The target is a DinB-like domain-containing protein from unclassified Chloroflexota.

Target sequence: MLHERTRAHDATVTLRVVDDPPDRPDWLRETIRLLVDATAAGRRELLDRVAAASDADLAAGTDDDWGLGQVATHLLIVERGSVLIGLRLAQGALPGPTGQPRPAAAAVTRTGIAGLAEKTAAAAGRLVAEFPAQPDVARTARHPYYGDLNCFGWLLMLPNHYKAHLEALDHGRPSAL

Starting antibody Fv, numbered sequentially along each chain: VH: QVQLQESGPGLVKPSETLSLTCTVSGFSFGYDPWHWVRQAPGKGLEWLGVIMYFGFTNYNTPFTSRLTISVDTSKNQFSLKLSSVTAADTAVYYCARFSPQRGAHWGQGTLVTVSS VL: EIVLTQSPDFQSVTPKEKVTITCRASQSVGDNLHWYQQKPDQSPKLLIKHASTLASGIPSRFSGSGSGTDFTLTINSLEAEDAATYYCQQTYVLPVTFGQGTKLEIK

Co-folded model of the target and the binder:
Amino acid sequence: MLHERTRAHDATVTLRVVDDPPDRPDWLRETIRLLVDATAAGRRELLDRVAAASDADLAAGTDDDWGLGQVATHLLIVERGSVLIGLRLAQGALPGPTGQPRPAAAAVTRTGIAGLAEKTAAAAGRLVAEFPAQPDVARTARHPYYGDLNCFGWLLMLPNHYKAHLEALDHGRPSAL
Amino acid sequence: QVQLQESGPGLVKPSETLSLTCTVSGFSFGYDPWHWVRQAPGKGLEWLGVIMYFGFTNYNTPFTSRLTISVDTSKNQFSLKLSSVTAADTAVYYCARFSPQRGAHWGQGTLVTVSS
Amino acid sequence: EIVLTQSPDFQSVTPKEKVTITCRASQSVGDNLHWYQQKPDQSPKLLIKHASTLASGIPSRFSGSGSGTDFTLTINSLEAEDAATYYCQQTYVLPVTFGQGTKLEIK
Repeated sequence: MLHERTRAHDATVTLRVVDDPPDRPDWLRETIRLLVDATAAGRRELLDRVAAASDADLAAGTDDDWGLGQVATHLLIVERGSVLIGLRLAQGALPGPTGQPRPAAAAVTRTGIAGLAEKTAAAAGRLVAEFPAQPDVARTARHPYYGDLNCFGWLLMLPNHYKAHLEALDHGRPSAL
Repeated sequence: QVQLQESGPGLVKPSETLSLTCTVSGFSFGYDPWHWVRQAPGKGLEWLGVIMYFGFTNYNTPFTSRLTISVDTSKNQFSLKLSSVTAADTAVYYCARFSPQRGAHWGQGTLVTVSS
Repeated sequence: EIVLTQSPDFQSVTPKEKVTITCRASQSVGDNLHWYQQKPDQSPKLLIKHASTLASGIPSRFSGSGSGTDFTLTINSLEAEDAATYYCQQTYVLPVTFGQGTKLEIK
């Protein structure tokens, strides 16, 4: 019983699947697919936690001890920004300035997170559709923590960025108050 | 809450390796960025490097050939090794966490003197 | 590397005076600029985080302002216990950098 899923070995992608451009080399097609799938898996885990949380728990947290809503907002903004930076670098362009957003807990809403998730998924789709067949791999932009990264470096950091923040929530907060 | 404590020899001979350990308590270790900072007597603060999730390290440029930062998650510890030391490496060494998600914490610092 | 330049390097002050210390970044750090107090033989103590937010347990006579490249630490009505060296720190990009320090002494 199959519905809108890709075939079994690609089941981690739950959003729209965009066909690769026909002139893309095999190594590049596989690289982009793996990076997008790994990032989407992290995003799916985040959004599953958001869906399971009450609105009060989503809005919990402080500027020095982020709750789930702050983590979600941060991760989605960073993914969208990093995807667009990676795309612009691959196109041989200079991306805009980078930053690390620190969302205020009071500004977090379920509707806001849903909107960010939609925009972030759209940026991932744009990456798949527009990534050049011969990407510029020499041009870099400074990542705050990893230094100068080329187009692939900015994409490679995203799965680990999801994992690091989600696990910091699990390990940095007292469980079961 | 989170506490950081430096430990190691206070005296190291020139040309040898300075080795320090930071023990983290108060919650599970392994997923935060963990930093080393030093301060020579009468001087300012100097960032040495960081170890991040999955073992990624970033070292300040003057130290890239001599500095190793490593982690032992089973002991909730991260460590600093600085090879080929001279008198210029005499300093108080601090371990620290600088996290946008979890804030800033410093150890108490440990003086290491490089002398014959 | 982002260079942080503090001014002044040193100031001798009378208790109850208002003290202003500046920090200028060589490029924008947004609000990722923090202020520390350090007394002899102690670790740095966080005073102000993210340019203007007072850290927990810090007296209200301390305040911070600025964004981008120009930042100010203010001590309203200096107390004798405020004699210390003060550092700004940026955490916007690696390497983490500090200002050269401002030493405050009591007359």

All structures here are computed models, and the binding outcomes are predictions drawn from them, not measurements.

## Trial 1: light V93F

Light V93, in CDR-L3, rests against target P144. With V93F, predicted affinity improves. The phenylalanine keeps that contact and also reaches target R142 and H143, so the gain probably comes from covering more of this loop. This design becomes the baseline.

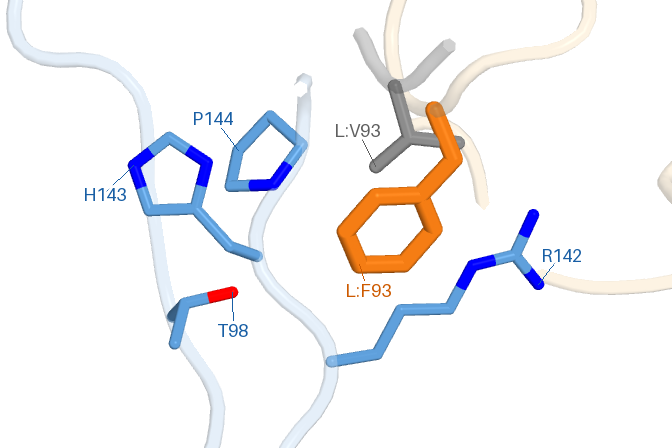
Light V93F, with the old side chain gray, the new one orange, and target T98, R142, H143 and P144 blue. Dashes in these pictures mark polar contacts in a single prediction; the text goes by what most predictions agree on, which may be fewer bonds.

## Trial 2: heavy M52L, light H50W

Heavy M52 touches target Y145, while light H50 lies against target R102. With M52L and H50W in place, the antibody is predicted to bind better, and both substitutions carry forward.

The leucine meets target Y145 and Y146, the tryptophan stays on target R102, and heavy S28 picks up target H171. Leucine suits aromatic neighbors, and a broad indole suits arginine's flat charged group, so either could be responsible.

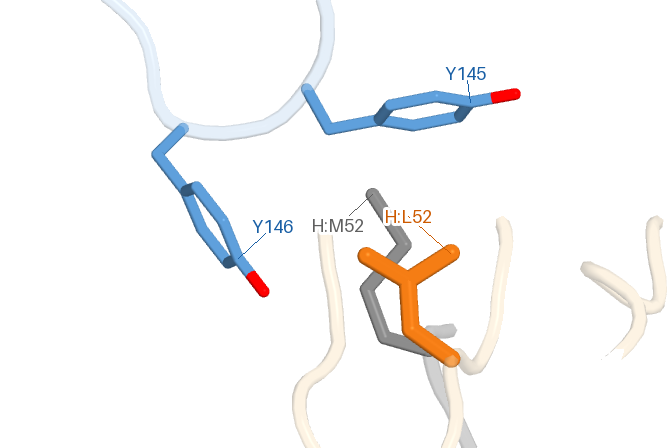
Heavy M52L beside target Y145 and Y146.

## Trial 3: heavy P100M, Q101S

In CDR-H3, heavy P100 contacts target R102, and heavy Q101 leans on target W66 while forming a backbone hydrogen bond with D65. When P100M and Q101S are made, binding is expected to be better. Both join the baseline.

The methionine spans target W66, Q100 and R102. The serine still touches target W66 and bonds backbone to backbone with both D65 and W66, though heavy F54 loses target A164. Methionine's flexible reach is a plausible explanation, but this trial cannot separate the pair.

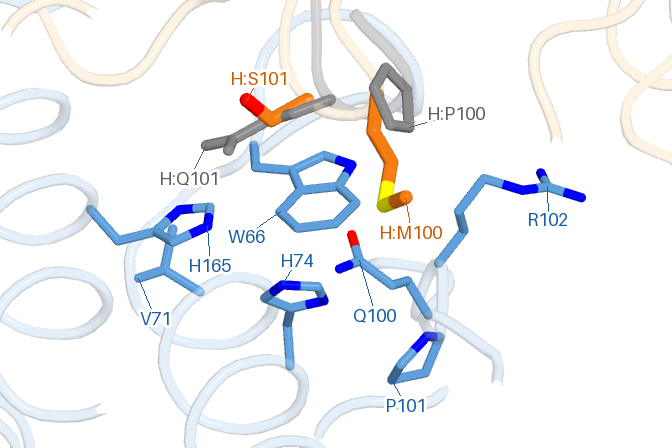
Heavy P100M and Q101S among target residues including W66, Q100 and R102.

## Trial 4: heavy S101Q, light V29I

Heavy S101Q restores glutamine beside target D65 and W66, and light V29I changes a residue with no consistent target contact. The variant is predicted to bind about as strongly as the baseline, which stays.

Glutamine keeps the backbone bonds and adds a hydrogen bond to target H165, while heavy R102 bonds to the backbone of target H171. Neither addition shows a benefit. Since serine seems dispensable, heavy M100 probably drove the previous gain.

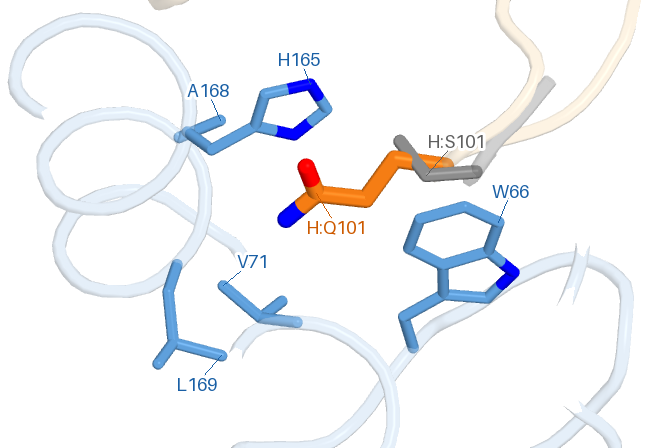
Heavy S101Q with target W66, V71, H165, A168 and L169.

## Trial 5: heavy F27W, P33F

In CDR-H1, heavy F27 sits against target H171 and G172, and heavy P33 against target Y145. Together, F27W and P33F produce much weaker predicted binding and are dropped.

The tryptophan retains only target G172, while the new phenylalanine still meets Y145. The lost contact could matter, as could replacing a proline that may shape the loop.

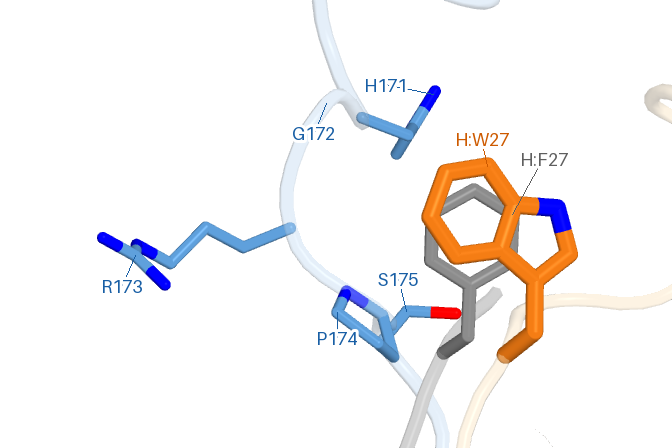
Heavy F27W alongside target H171 through S175.

## Trial 6: heavy P33F, light L94F

Heavy P33 and light L94 both touch target Y145, and the leucine's backbone hydrogen-bonds to target R142 and P144. Should the antibody carry P33F and L94F, its affinity is expected to fall sharply. Neither is kept.

Those contacts all survive, although light F93 loses target H143 and heavy R102 gains target G172. Two added rings may crowd the area around Y145. Suspicion falls on P33F, which this trial shares with the previous one.

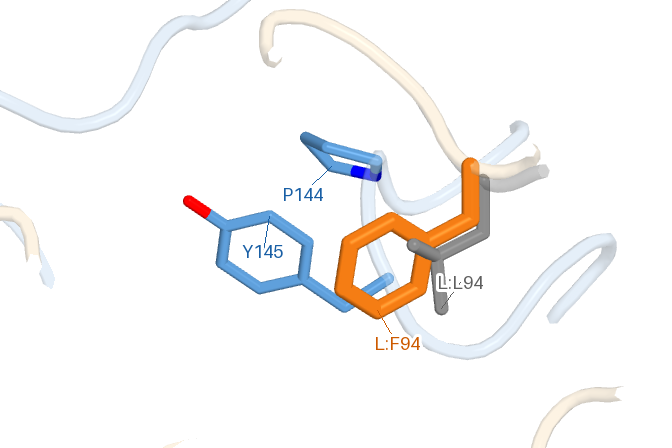
Light L94F next to target P144 and Y145.

## Trial 7: heavy Y31G, F54T

Heavy Y31G and F54T remove rings that contact target A164 and Y146, respectively. Predicted affinity is essentially unaltered, and the baseline stands.

The glycine only grazes target A164, A168, A176 and L177, and the threonine makes no lasting contact. Neither ring appears essential, despite sitting at the interface.

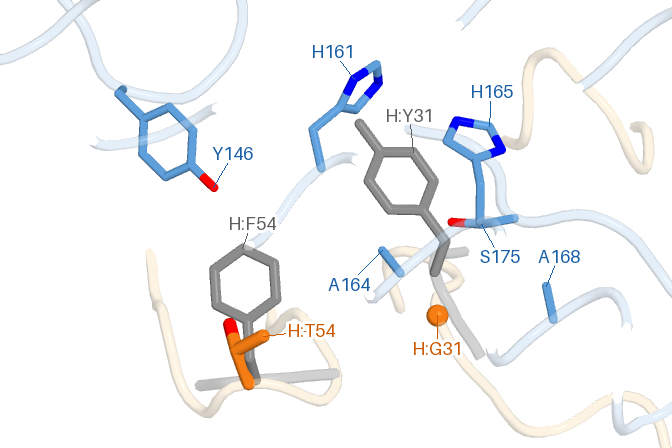
Heavy Y31G and F54T with target residues including Y146, A164 and A168.

## Trial 8: heavy G30R, Y31L

Heavy G30 has no regular partner on the target, while heavy Y31 rests on target A164, in a helix. With G30R and Y31L in place, modeled binding is about the same, so neither is adopted.

The arginine merely brushes target E167, with no salt bridge to show for their opposite charges. The leucine contacts target A164 and H165, but heavy Y53 loses A164, so the changes may cancel.

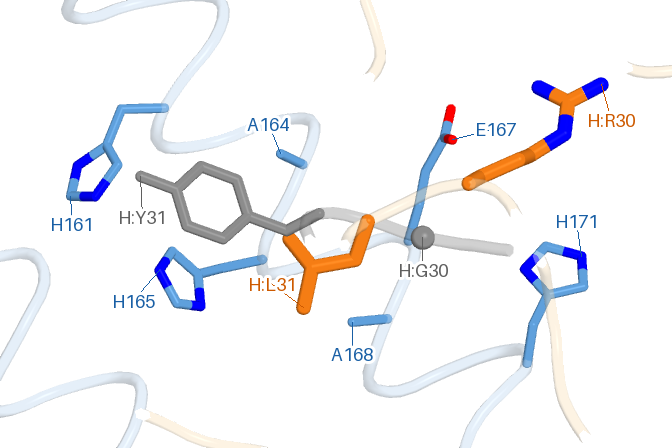
Heavy G30R and Y31L near target residues including A164, H165 and E167.

## Trial 9: heavy F98Y, light F93L

Heavy F98 skims target Y145, and light F93 covers target R142, H143 and P144. If F98Y and F93L are made, binding is predicted to be far poorer. The baseline is retained.

The tyrosine has no stable target contact, and the leucine holds only R142. Reduced loop coverage fits the lesson of trial 1, though the added hydroxyl at heavy 98 may carry its own cost.

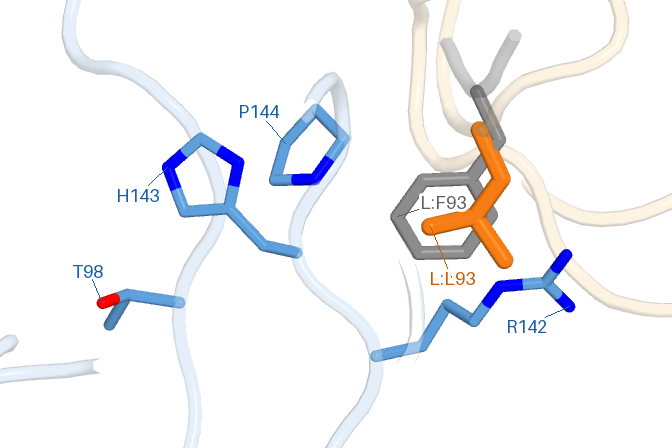
Light F93L with target T98, R142, H143 and P144.

## Trial 10: heavy F56H

Heavy F56, in CDR-H2, lies against target Y145 and Y146. The F56H variant is computed to bind about as well as the baseline and does not replace it.

Histidine keeps only target Y146, while heavy F27 gains target P174. A smaller, more polar ring seems adequate here.

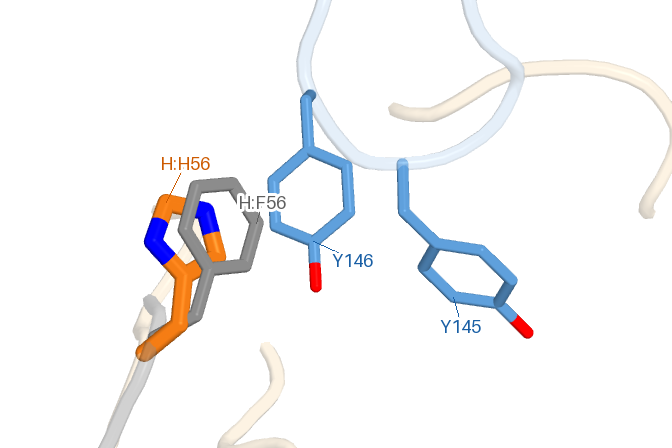
Heavy F56H beside target Y145 and Y146.

## Trial 11: heavy G26E, light Y92W

Heavy G26 makes no persistent target contact, and light Y92 only grazes target T98 and P144. G26E and Y92W leave predicted binding roughly unchanged, and the baseline holds.

The glutamate just reaches target S175, the tryptophan settles against target G99 and Q100, and heavy F27 again meets target P174. The contacts do not explain why this extra packing brings no gain.

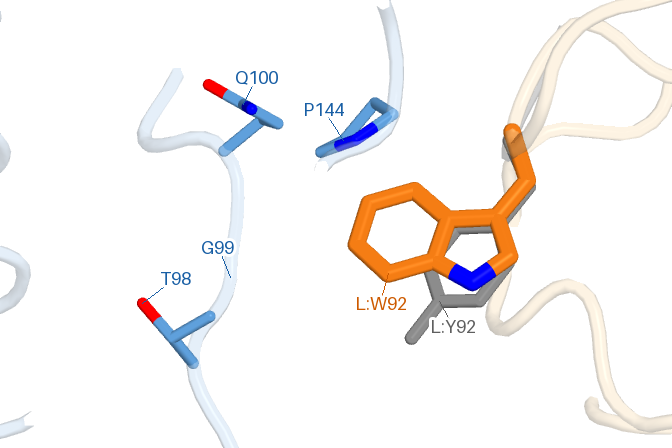
Light Y92W with target T98, G99, Q100 and P144.

## Trial 12: light F93A

Light F93A removes the ring covering target R142, H143 and P144. With this substitution, affinity is expected to fall, so phenylalanine stays.

Alanine manages only a glancing contact with P144. Valine, leucine and alanine all cover less of this loop, supporting the idea that the ring's breadth is what helps.

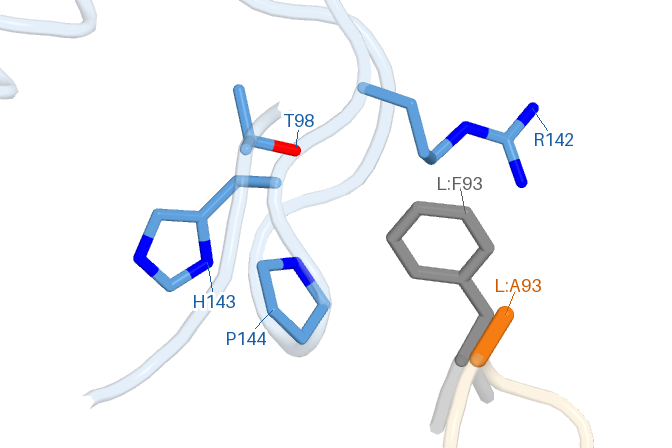
Light F93A with target T98, R142, H143 and P144.

## Trial 13: heavy R102G, G103S

Heavy R102 lightly touches target D64, D65, A168 and L169, and heavy G103 brushes target D64. With R102G and G103S, predicted affinity is severely compromised, and the pair is discarded.

The new glycine has no steady contact. Heavy S103 hydrogen-bonds to target D64 and heavy S101 to the backbone of target D63, but heavy M100 loses target W66, Q100 and R102. Moving the glycine may reshape CDR-H3, and removing a positive charge near aspartates could also hurt.

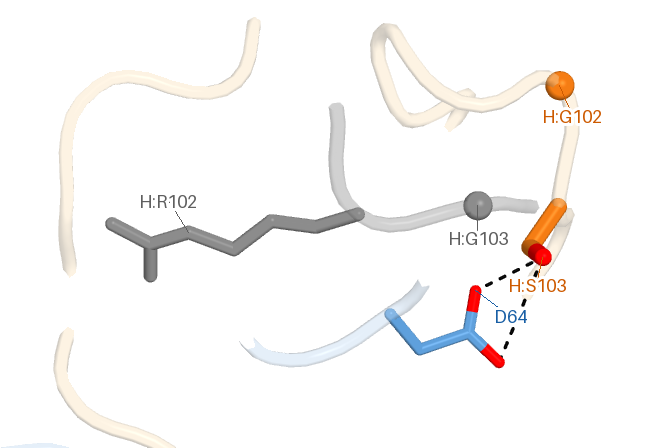
Heavy R102G and G103S near target D64, with the old binder overlaid on the new pose.

## Trial 14: heavy P33F

Heavy P33F now comes alone, replacing the proline against target Y145. With it in place, the antibody is predicted to bind far worse, so proline remains.

Phenylalanine also touches Y145, so the contacts offer no explanation; excess bulk or altered loop shape is plausible. This substitution could account for trials 5 and 6, leaving the effects of heavy F27W and light L94F unresolved.

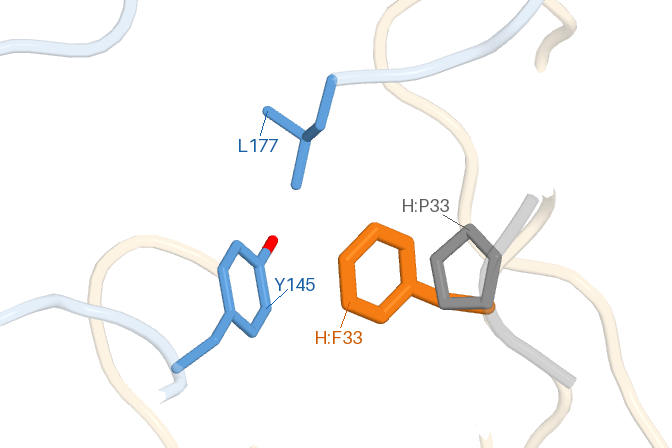
Heavy P33F with target Y145 and L177.

## Trial 15: heavy Y31H, S101R

Heavy Y31 contacts target A164, and heavy S101 pairs with the backbone of target D65 and W66. If Y31H and S101R are made, binding is expected to be much poorer. Neither carries forward.

Histidine touches target A164 and A168. Arginine preserves the backbone bonds and adds packing and a hydrogen bond with target H165. Because heavy 31 tolerates other changes and heavy 101 accepts glutamine, arginine's size or charge is the likelier problem, though it is not tested alone.

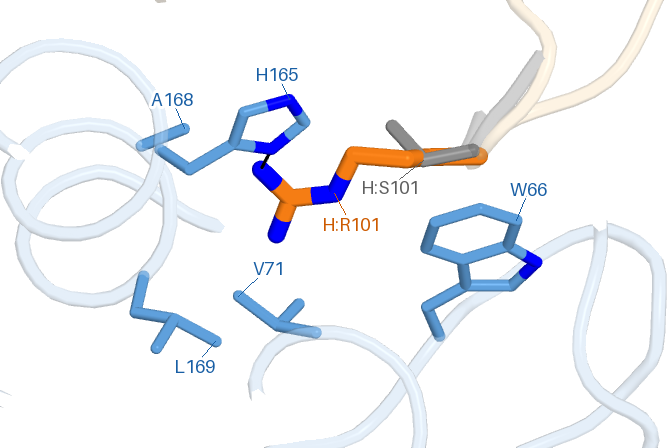
Heavy S101R with target W66, V71, H165, A168 and L169.

## What this target wants

The best design comes from trial 3 and combines heavy M52L, P100M and Q101S with light H50W and V93F. It is predicted to bind far better than the start, with a confidently modeled interface.

Final sequence: VH: QVQLQESGPGLVKPSETLSLTCTVSGFSFGYDPWHWVRQAPGKGLEWLGVILYFGFTNYNTPFTSRLTISVDTSKNQFSLKLSSVTAADTAVYYCARFSMSRGAHWGQGTLVTVSS VL: EIVLTQSPDFQSVTPKEKVTITCRASQSVGDNLHWYQQKPDQSPKLLIKWASTLASGIPSRFSGSGSGTDFTLTINSLEAEDAATYYCQQTYFLPVTFGQGTKLEIK

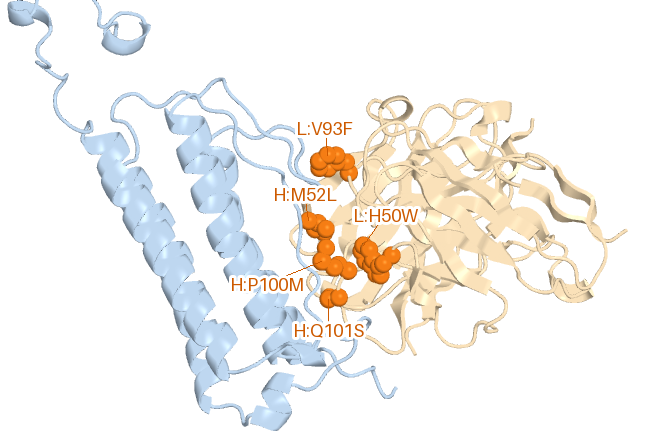
The final complex, with the target pale blue, the binder pale orange, and side chains that differ from the start as orange spheres.

Along the target's R142 to Y146 loop, the predictions favor a broad aromatic at light 93, backbone hydrogen bonds from light 94, and proline at heavy 33. Leucine at heavy 52, on this same loop, is favored jointly with tryptophan at light 50, on target R102.

Around target W66 and R102, they favor a long, flexible hydrophobic side chain at heavy 100, with neutral serine or glutamine pairing through its backbone at heavy 101. The best model also retains salt bridges from light D31 to target R102 and from light K49 to target D64.

Heavy 31, 54 and 56 appear more forgiving. The predictions argue against phenylalanine at heavy 33, smaller side chains at light 93, the heavy R102G and G103S pair, and probably arginine at heavy 101.